# Side-chain swaps in a nanobody designed against CymR

The target is the HTH-type transcriptional regulator CymR from a Bacillota bacterium.

Target sequence: MKFSTRSEYGLRAMVVLAGIEDATPVSLRQIASLEQISEQYLEQIFMDLKKAELVQSIRGAYGGYLLARDASEISIRQILEVLEGPIFHCECLGKDGEQPSCSFKEEPCIVQVVWRRLQDGMDHILEGMNLRDLQQGKYL

Starting nanobody, numbered sequentially along the chain: EVKLVESGGGLVQPGGSLRLSCAASGSLFSFFSMGWYRQTPGKQRDLVADITSKGTTNYGDSVKGRFTISRDNTKNTVYLQMNSLKPEDTAVYYCYGRFLFMYSYWGQGTQVTVSS

Predicted structure:
């Protein structure tokens, strides 16, 4: 499994916001400078983060973004689901749900059990990680 | 773009002093840990001194008592005052900045030469 570049930059941006101790809003220009990417790319990422209520925007000359809640209340799973969507999906069945390719013999499919165990394991790990601990380097 | 630019290197006699400066771009400088490393040909870079965003300093054993690191967050600049210089201090000195265990930047280096 691999995470997209979008998820890498979005997660880094969230860590930047968590690391600003005085609650100063951080502009997309500042983040773009650190990550050496375009502001336009970050705007797309932050639109989804804001829609998911993980960040909030502050208007004005000194505006920018803040976390929407304390970093300890934001799991890494929440961030990655916004940026990647579901980490796994099961392709057990075809496109229409009427295909006989779905395992009419047994559920769950013996092969699909591998993917389900992987998904459950990853979900468990990521739910156990929060943005504050990540920002503080506790998982290093 | 985050950029580090060193200045203040040069030739000095043993026992002399130099002050290195490192100007950093960016408005988040006050949150960076900053430092100086040095490298002689054929060797790895060695820590000379570093200073955290909160002002806590750390020095390599060979420079303790002779070198002083400081920072000025209003000028986005870190300094290395080098006193009582010895020939073994001859090296290229690199400015280094780190933020959040995931952003690190190096300057281009400035030559310091201590000889008669």
């Amino acid at each position: 499994m691999k995470f997209s570049t979008r998820s890498e930059y979005g997660l880094r941006a969230m860590v930047v916001l968590a690391g600003i101790e005085d609650a100063t809003p951080v502009s997309l220009r500042q983040i773009a400078s650190l990550e050496q990417i375009s502001e336009q790319y970050l705007e797309q990422i932050f639109m989804d983060l804001k829609k998911a209520e993980l960040v909030q925007s502050i208007r004005g000359a000194y505006g920018g973004y803040l976390l929407a809640r304390d970093a300890s209340e934001i799991s890494i799973r929440q961030i990655l689901e916004v940026l990647e969507g579901p980490i796994f999906h099961c392709e057990c069945l075809g496109k229409d749900g009427e295909q006989p390719s779905c395992s009419f013999k047994e559920e769950p499919c013996i092969v699909q059990v591998v993917w389900r165990r992987l998904q459950d394991g990853m979900d468990h790990i990521l739910e156990g990680m929060n943005l504050r601990d990540l920002q503080q380097g506790k998982y290093l | 773009e985050v950029k580090l630019v060193e200045s203040g290197g040069g030739l000095v006699q043993p026992g002399g002093s130099l002050r290195l400066s490192c100007a950093a771009s960016g408005s988040l400088f006050s949150f960076f840990s900053m430092g100086w490393y040095r490298q002689t040909p054929g060797k790895q870079r060695d820590l000379v001194a570093d200073i955290t965003s909160k002002g806590t300093t750390n020095y390599g054993d060979s420079v303790k008592g002779r070198f002083t690191i400081s920072r000025d967050n209003t000028k986005n600049t870190v300094y290395l005052q080098m006193n009582s210089l010895k020939p073994e201090d001859t090296a290229v000195y690199y400015c280094y900045g780190r933020f959040l265990f995931m952003y690190s930047y190096w300057g281009q280096g400035t030559q310091v030469t201590v000889s008669s």

The structures and binding effects described here may be plausible, but all are computed rather than measured.

## The CDR3 loop

The first trial swaps L to T at position 100 and F to K at position 101, both in CDR3, and the modelled interaction gets stronger. L100 lies against target V15 and V16, whereas T100 meets target Q135. Likewise, K101 rests on target Q136, where F101 reaches G137 and L140. Polar side chains may suit these glutamines, although neither swap can be credited separately. Both enter the parent sequence, the best design so far, on which each trial builds.

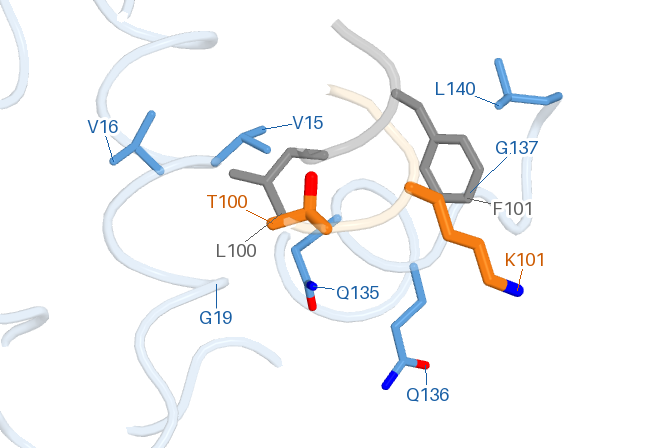
L to T at position 100 and F to K at position 101, with old side chains gray, new ones orange, and target residues, including V16, Q135 and Q136, blue. Here and below, any dashes link polar atoms that lie close in one sampled model; the text follows the consensus of the predictions, so the two can differ.

## Around the target's V16, L34 and E35

Trial 2 combines L to Y at position 28, in CDR1, with F to I at position 99, in CDR3, and is predicted to be very harmful. In the parent sequence, L28 touches target Q30, while F99 covers a largely nonpolar patch of target V16, G19, I20 and L34. The variant cannot be placed reliably. Isoleucine may cover the patch less well than a flat ring, but the tyrosine could also be responsible.

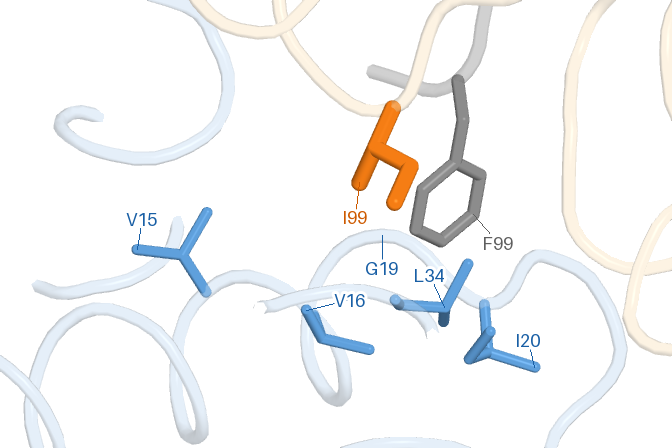
F to I at position 99, with target V16, G19, I20 and L34.

In trial 3, K to Y at position 54, in CDR2, and Y to R at position 103, in CDR3, are together expected to hurt badly. K54 only grazes target E21, but Y103 rests on target V16 and E35 and hydrogen-bonds to the latter. Although arginine might pair with that glutamate, no dependable binding mode emerges.

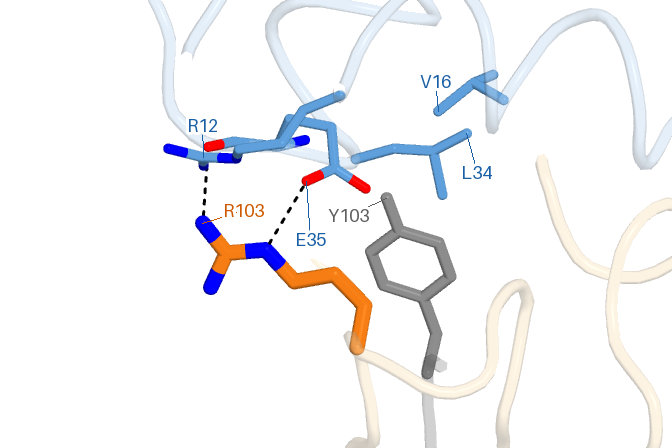
Y to R at position 103, with target R12, V16, L34 and E35.

Trial 4 swaps S to R at position 27, in CDR1, and Y to K at position 103. The modelled interaction gets much weaker. The pair removes a serine that hydrogen-bonds to the backbone of target Q30, along with the ring beside target E35, and the binder's placement becomes uncertain. A flexible cation seems a poor substitute for that ring, though neither this trial nor the previous one tests it alone.

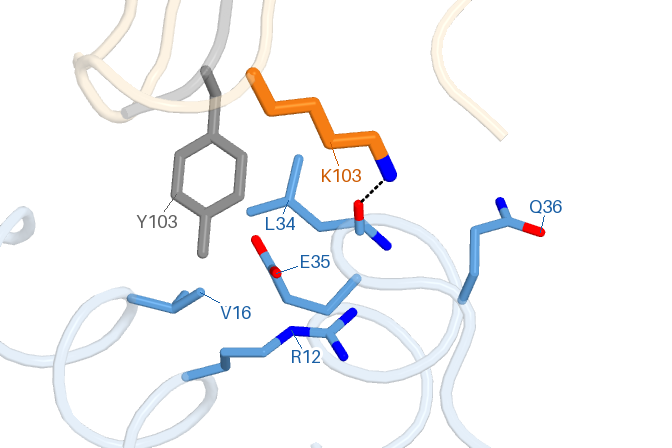
Y to K at position 103, with target R12, V16, L34, E35 and Q36.

A single CDR1 swap, F to M at position 32, is predicted to be very harmful in trial 5. F32 merely brushes target L34, which hardly explains why the variant has no convincing fit. The ring may instead support the shape of the binder's loops.

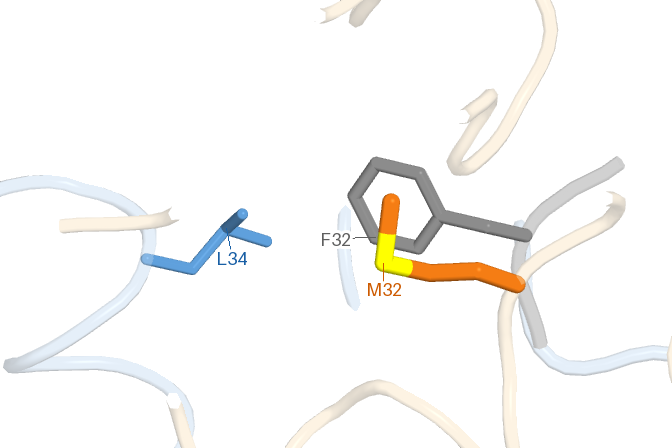
F to M at position 32, with target L34.

With T to M at position 100, in trial 6, the modelled interaction gets weaker. The side chain leaves target Q135 for V16 and G19, while binder F99 loses its own contact with G19. Hydrogen bonds from binder E1 to target Q36 and from binder S27 to target Q30 also disappear, though binder F32 and Y105 gain contacts with target L34. The longer methionine may compete with F99 for the same surface.

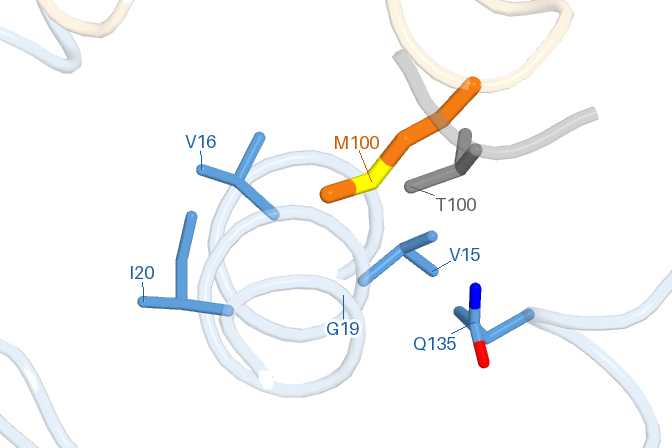
T to M at position 100, with target V16, G19 and Q135.

Trial 7 swaps Y to A at position 103, which is expected to hurt greatly. A methyl group can reproduce neither the ring's packing against target V16 and E35 nor the hydrogen bond to E35, and the complex is no longer modelled reliably. This isolated swap suggests that position 103 matters in its own right. Nothing from trials 2 to 7 is carried forward.

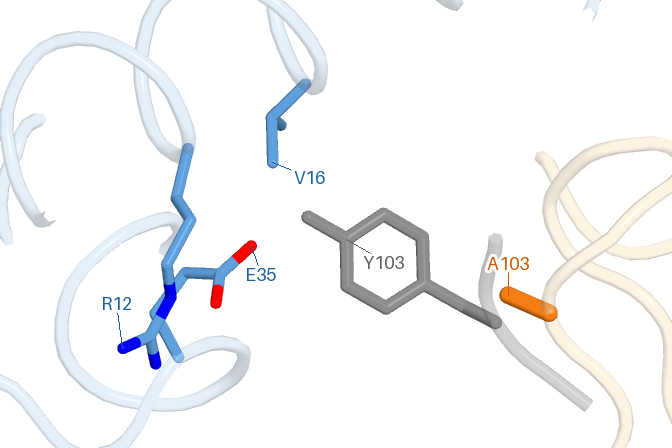
Y to A at position 103, overlaid on the pose of the parent sequence, with target R12, V16 and E35.

Trial 8 pairs L to M at position 28 with Y to H at position 103, and the combination is predicted to be helpful. Where L28 touches only target Q30, M28 also reaches V16, V26 and L34, probably because its unbranched chain can settle among these aliphatic residues. H103 exchanges target V16 for L34 but keeps the packing and hydrogen bond with E35, consistent with a need for a polar ring. The contributions cannot be separated, and both swaps join the parent sequence.

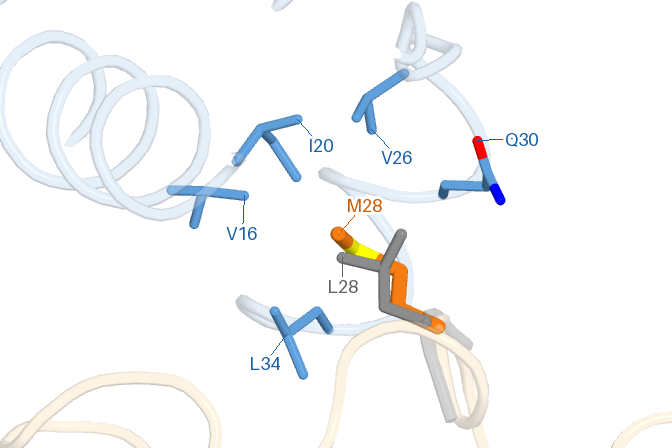
L to M at position 28, with target V16, I20, V26, Q30 and L34.

## CDR3 and the neighboring CDR1 residues

Trial 9 swaps M to F at position 102, in CDR3, and the modelled interaction gets stronger. M102 contacts target L140, and F102 retains that contact while adding target Q135. The broad ring plausibly spans these residues near the target's C terminus better than methionine does. Elsewhere, binder S27 now hydrogen-bonds to target Q30 through its own backbone and loses contact with target S33 and L34. F102 is carried forward.

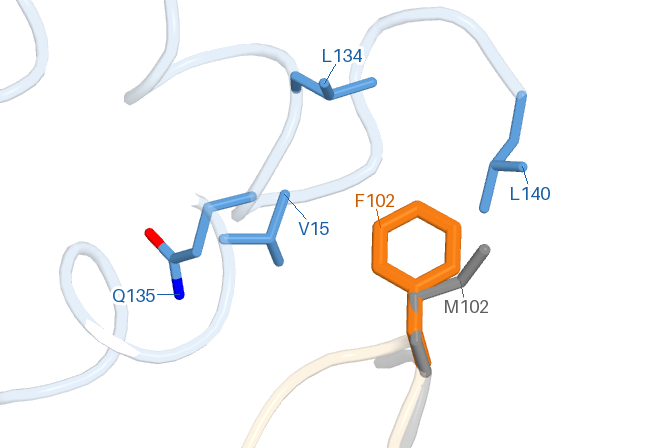
M to F at position 102, with target V15, L134, Q135 and L140.

In trial 10, S to N at position 33, in CDR1, and F to L at position 99 are together predicted to be harmless, with no clear gain. Binder S33 has no steady partner, whereas N33 hydrogen-bonds to target E21. L99 only skims the patch that F99 covers, and the salt bridge from binder K54 to target D22 is lost, but binder K101 gains a backbone hydrogen bond with target Q135. Gains and losses may cancel, and the parent sequence stays unchanged.

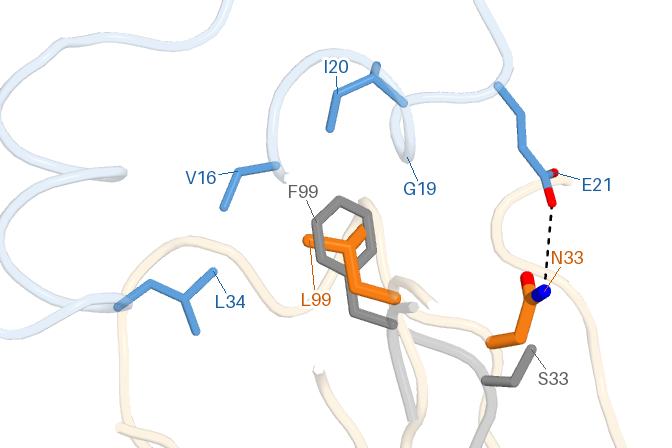
F to L at position 99 and S to N at position 33, with target V16, G19, I20, E21 and L34.

F to E at position 99, in trial 11, is expected to hurt severely. No trustworthy arrangement is found, and the swap is dropped. A carboxylate against target V16, I20 and L34 would have to shed water without finding a compensating charge, which may explain why leucine can be accommodated here but glutamate cannot.

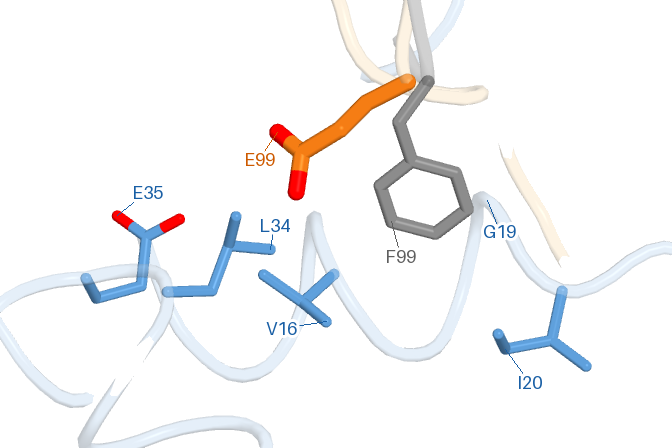
F to E at position 99, overlaid on the pose of the parent sequence, with target V16, G19, I20, L34 and E35.

Trial 12 combines S to N at position 33 with R to A at position 98, in CDR3, and the modelled interaction stays about the same. Neither position holds a steady target contact before or after, so the asparagine's hydrogen bond from trial 10 does not recur. Both appear peripheral, and neither swap is kept.

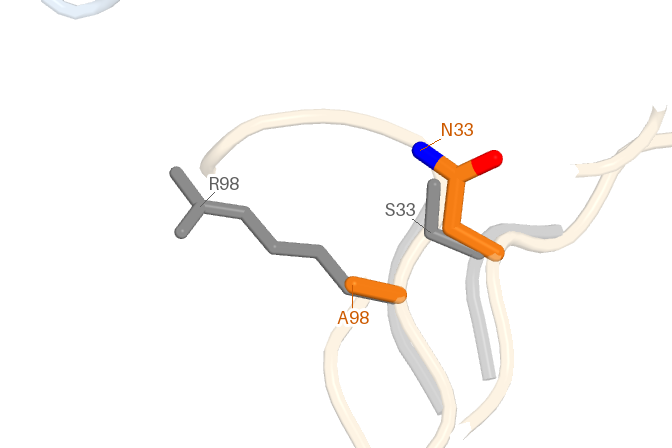
S to N at position 33 and R to A at position 98, with no target residue close enough to be drawn.

Trial 13 swaps F to L at position 32, and the modelled interaction gets much weaker. The faint contact with target L34 vanishes. Beyond the swap itself, binder M28 loses target V16, and binder E1 loses its backbone hydrogen bond with target L34. Together with the methionine result, this suggests that F32 positions its neighbors in a way that hydrophobicity alone cannot. The parent sequence keeps F32.

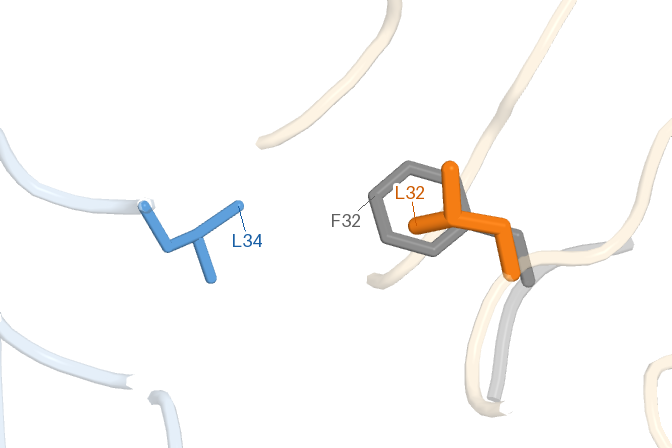
F to L at position 32, with target L34.

Trial 14, T to L at position 100 with F to L at position 102, is predicted to be very harmful. T100 sits lightly against target V15, G19 and Q135, and F102 lies on target Q135 and L140, but the variant's placement is unresolved. Crowding at 100, reduced coverage at 102, or both could account for this. The pair is discarded.

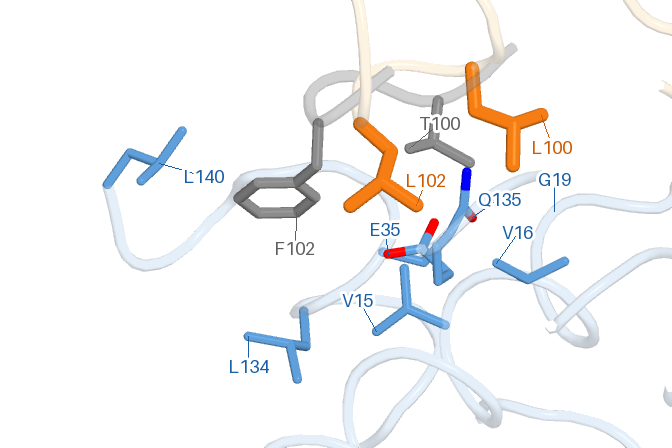
T to L at position 100 and F to L at position 102, with target V15, G19, Q135 and L140.

In trial 15, F to Y at position 99 and T to I at position 100 are expected to hurt considerably. Tyrosine would bring a hydroxyl toward the nonpolar patch around target I20 and L34, while isoleucine removes one near target Q135 and adds bulk. Without a reliable structure, either explanation remains an inference. Neither swap is retained.

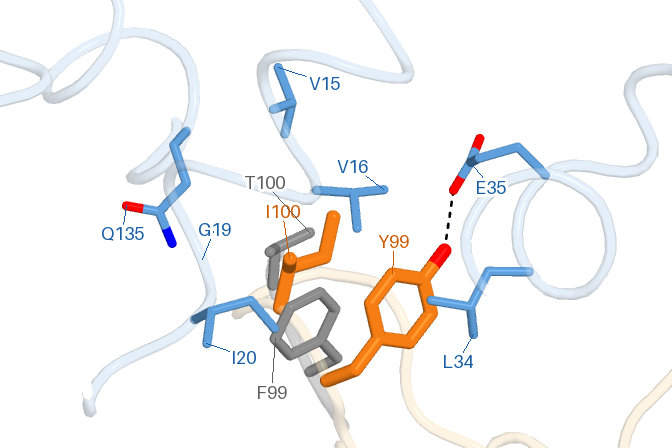
F to Y at position 99 and T to I at position 100, with target V16, G19, I20, L34 and Q135.

Trial 16 swaps F to Y at position 31, in CDR1, and H to Y at position 103, and the modelled interaction gets far weaker. F31 contacts target I20, T24 and V26, and Y31 loses V26. Y103 keeps the histidine's contacts with target L34 and E35 and adds V16. These modest changes explain little of so large an effect. Since earlier designs accommodate Y103, the hydroxyl at 31 is a suspect, but it is not tested alone. The parent sequence stands.

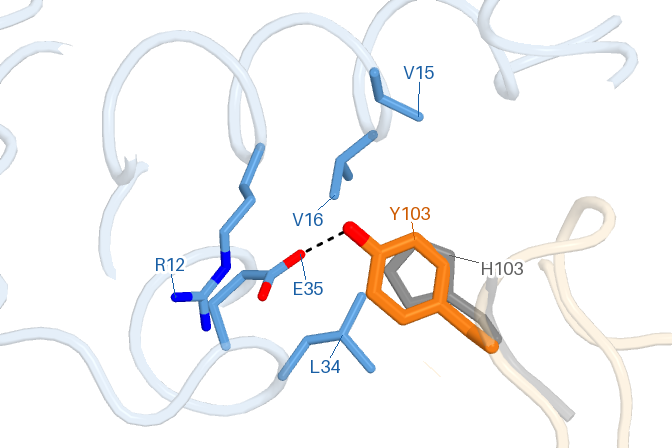
H to Y at position 103, with target R12, V15, V16, L34 and E35.

## The interface as a whole

The best design is that of trial 9, predicted to bind far better than the start. It carries M28, T100, K101, F102 and H103.

Final sequence: EVKLVESGGGLVQPGGSLRLSCAASGSMFSFFSMGWYRQTPGKQRDLVADITSKGTTNYGDSVKGRFTISRDNTKNTVYLQMNSLKPEDTAVYYCYGRFTKFHSYWGQGTQVTVSS

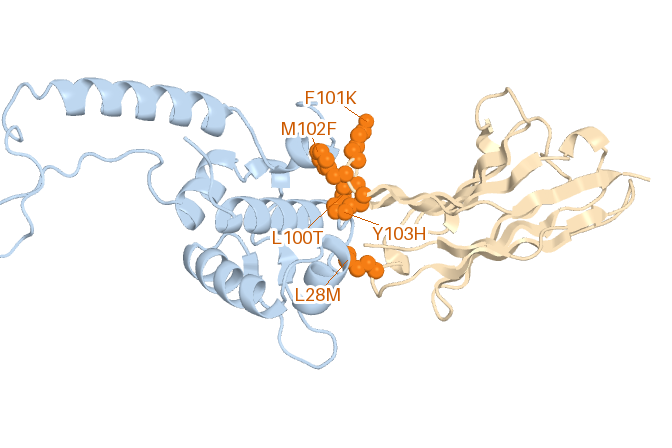
The whole final complex, with the target pale blue, the binder pale orange, and side chains that differ from the start as orange spheres.

The predictions favor a binder that covers target V16, I20, V26 and L34 with nonpolar side chains, here F99, F31 and a flexible M28, apparently supported by the ring of F32. They also favor a hydrogen-bonding ring at 103 beside target E35, phenylalanine at 102 across target Q135 and L140, and a small polar T100 paired with K101 near target Q135 and Q136. Binder E1, S27 and K54 add polar contacts around this core.

They disfavor a negative charge at 99, aliphatic replacements at 32, truncation at 103 and methionine at 100. On the less direct evidence of paired swaps, it also seems best to avoid other bulky nonpolar residues at 100, long cations at 103, and added hydroxyls at 31 or 99.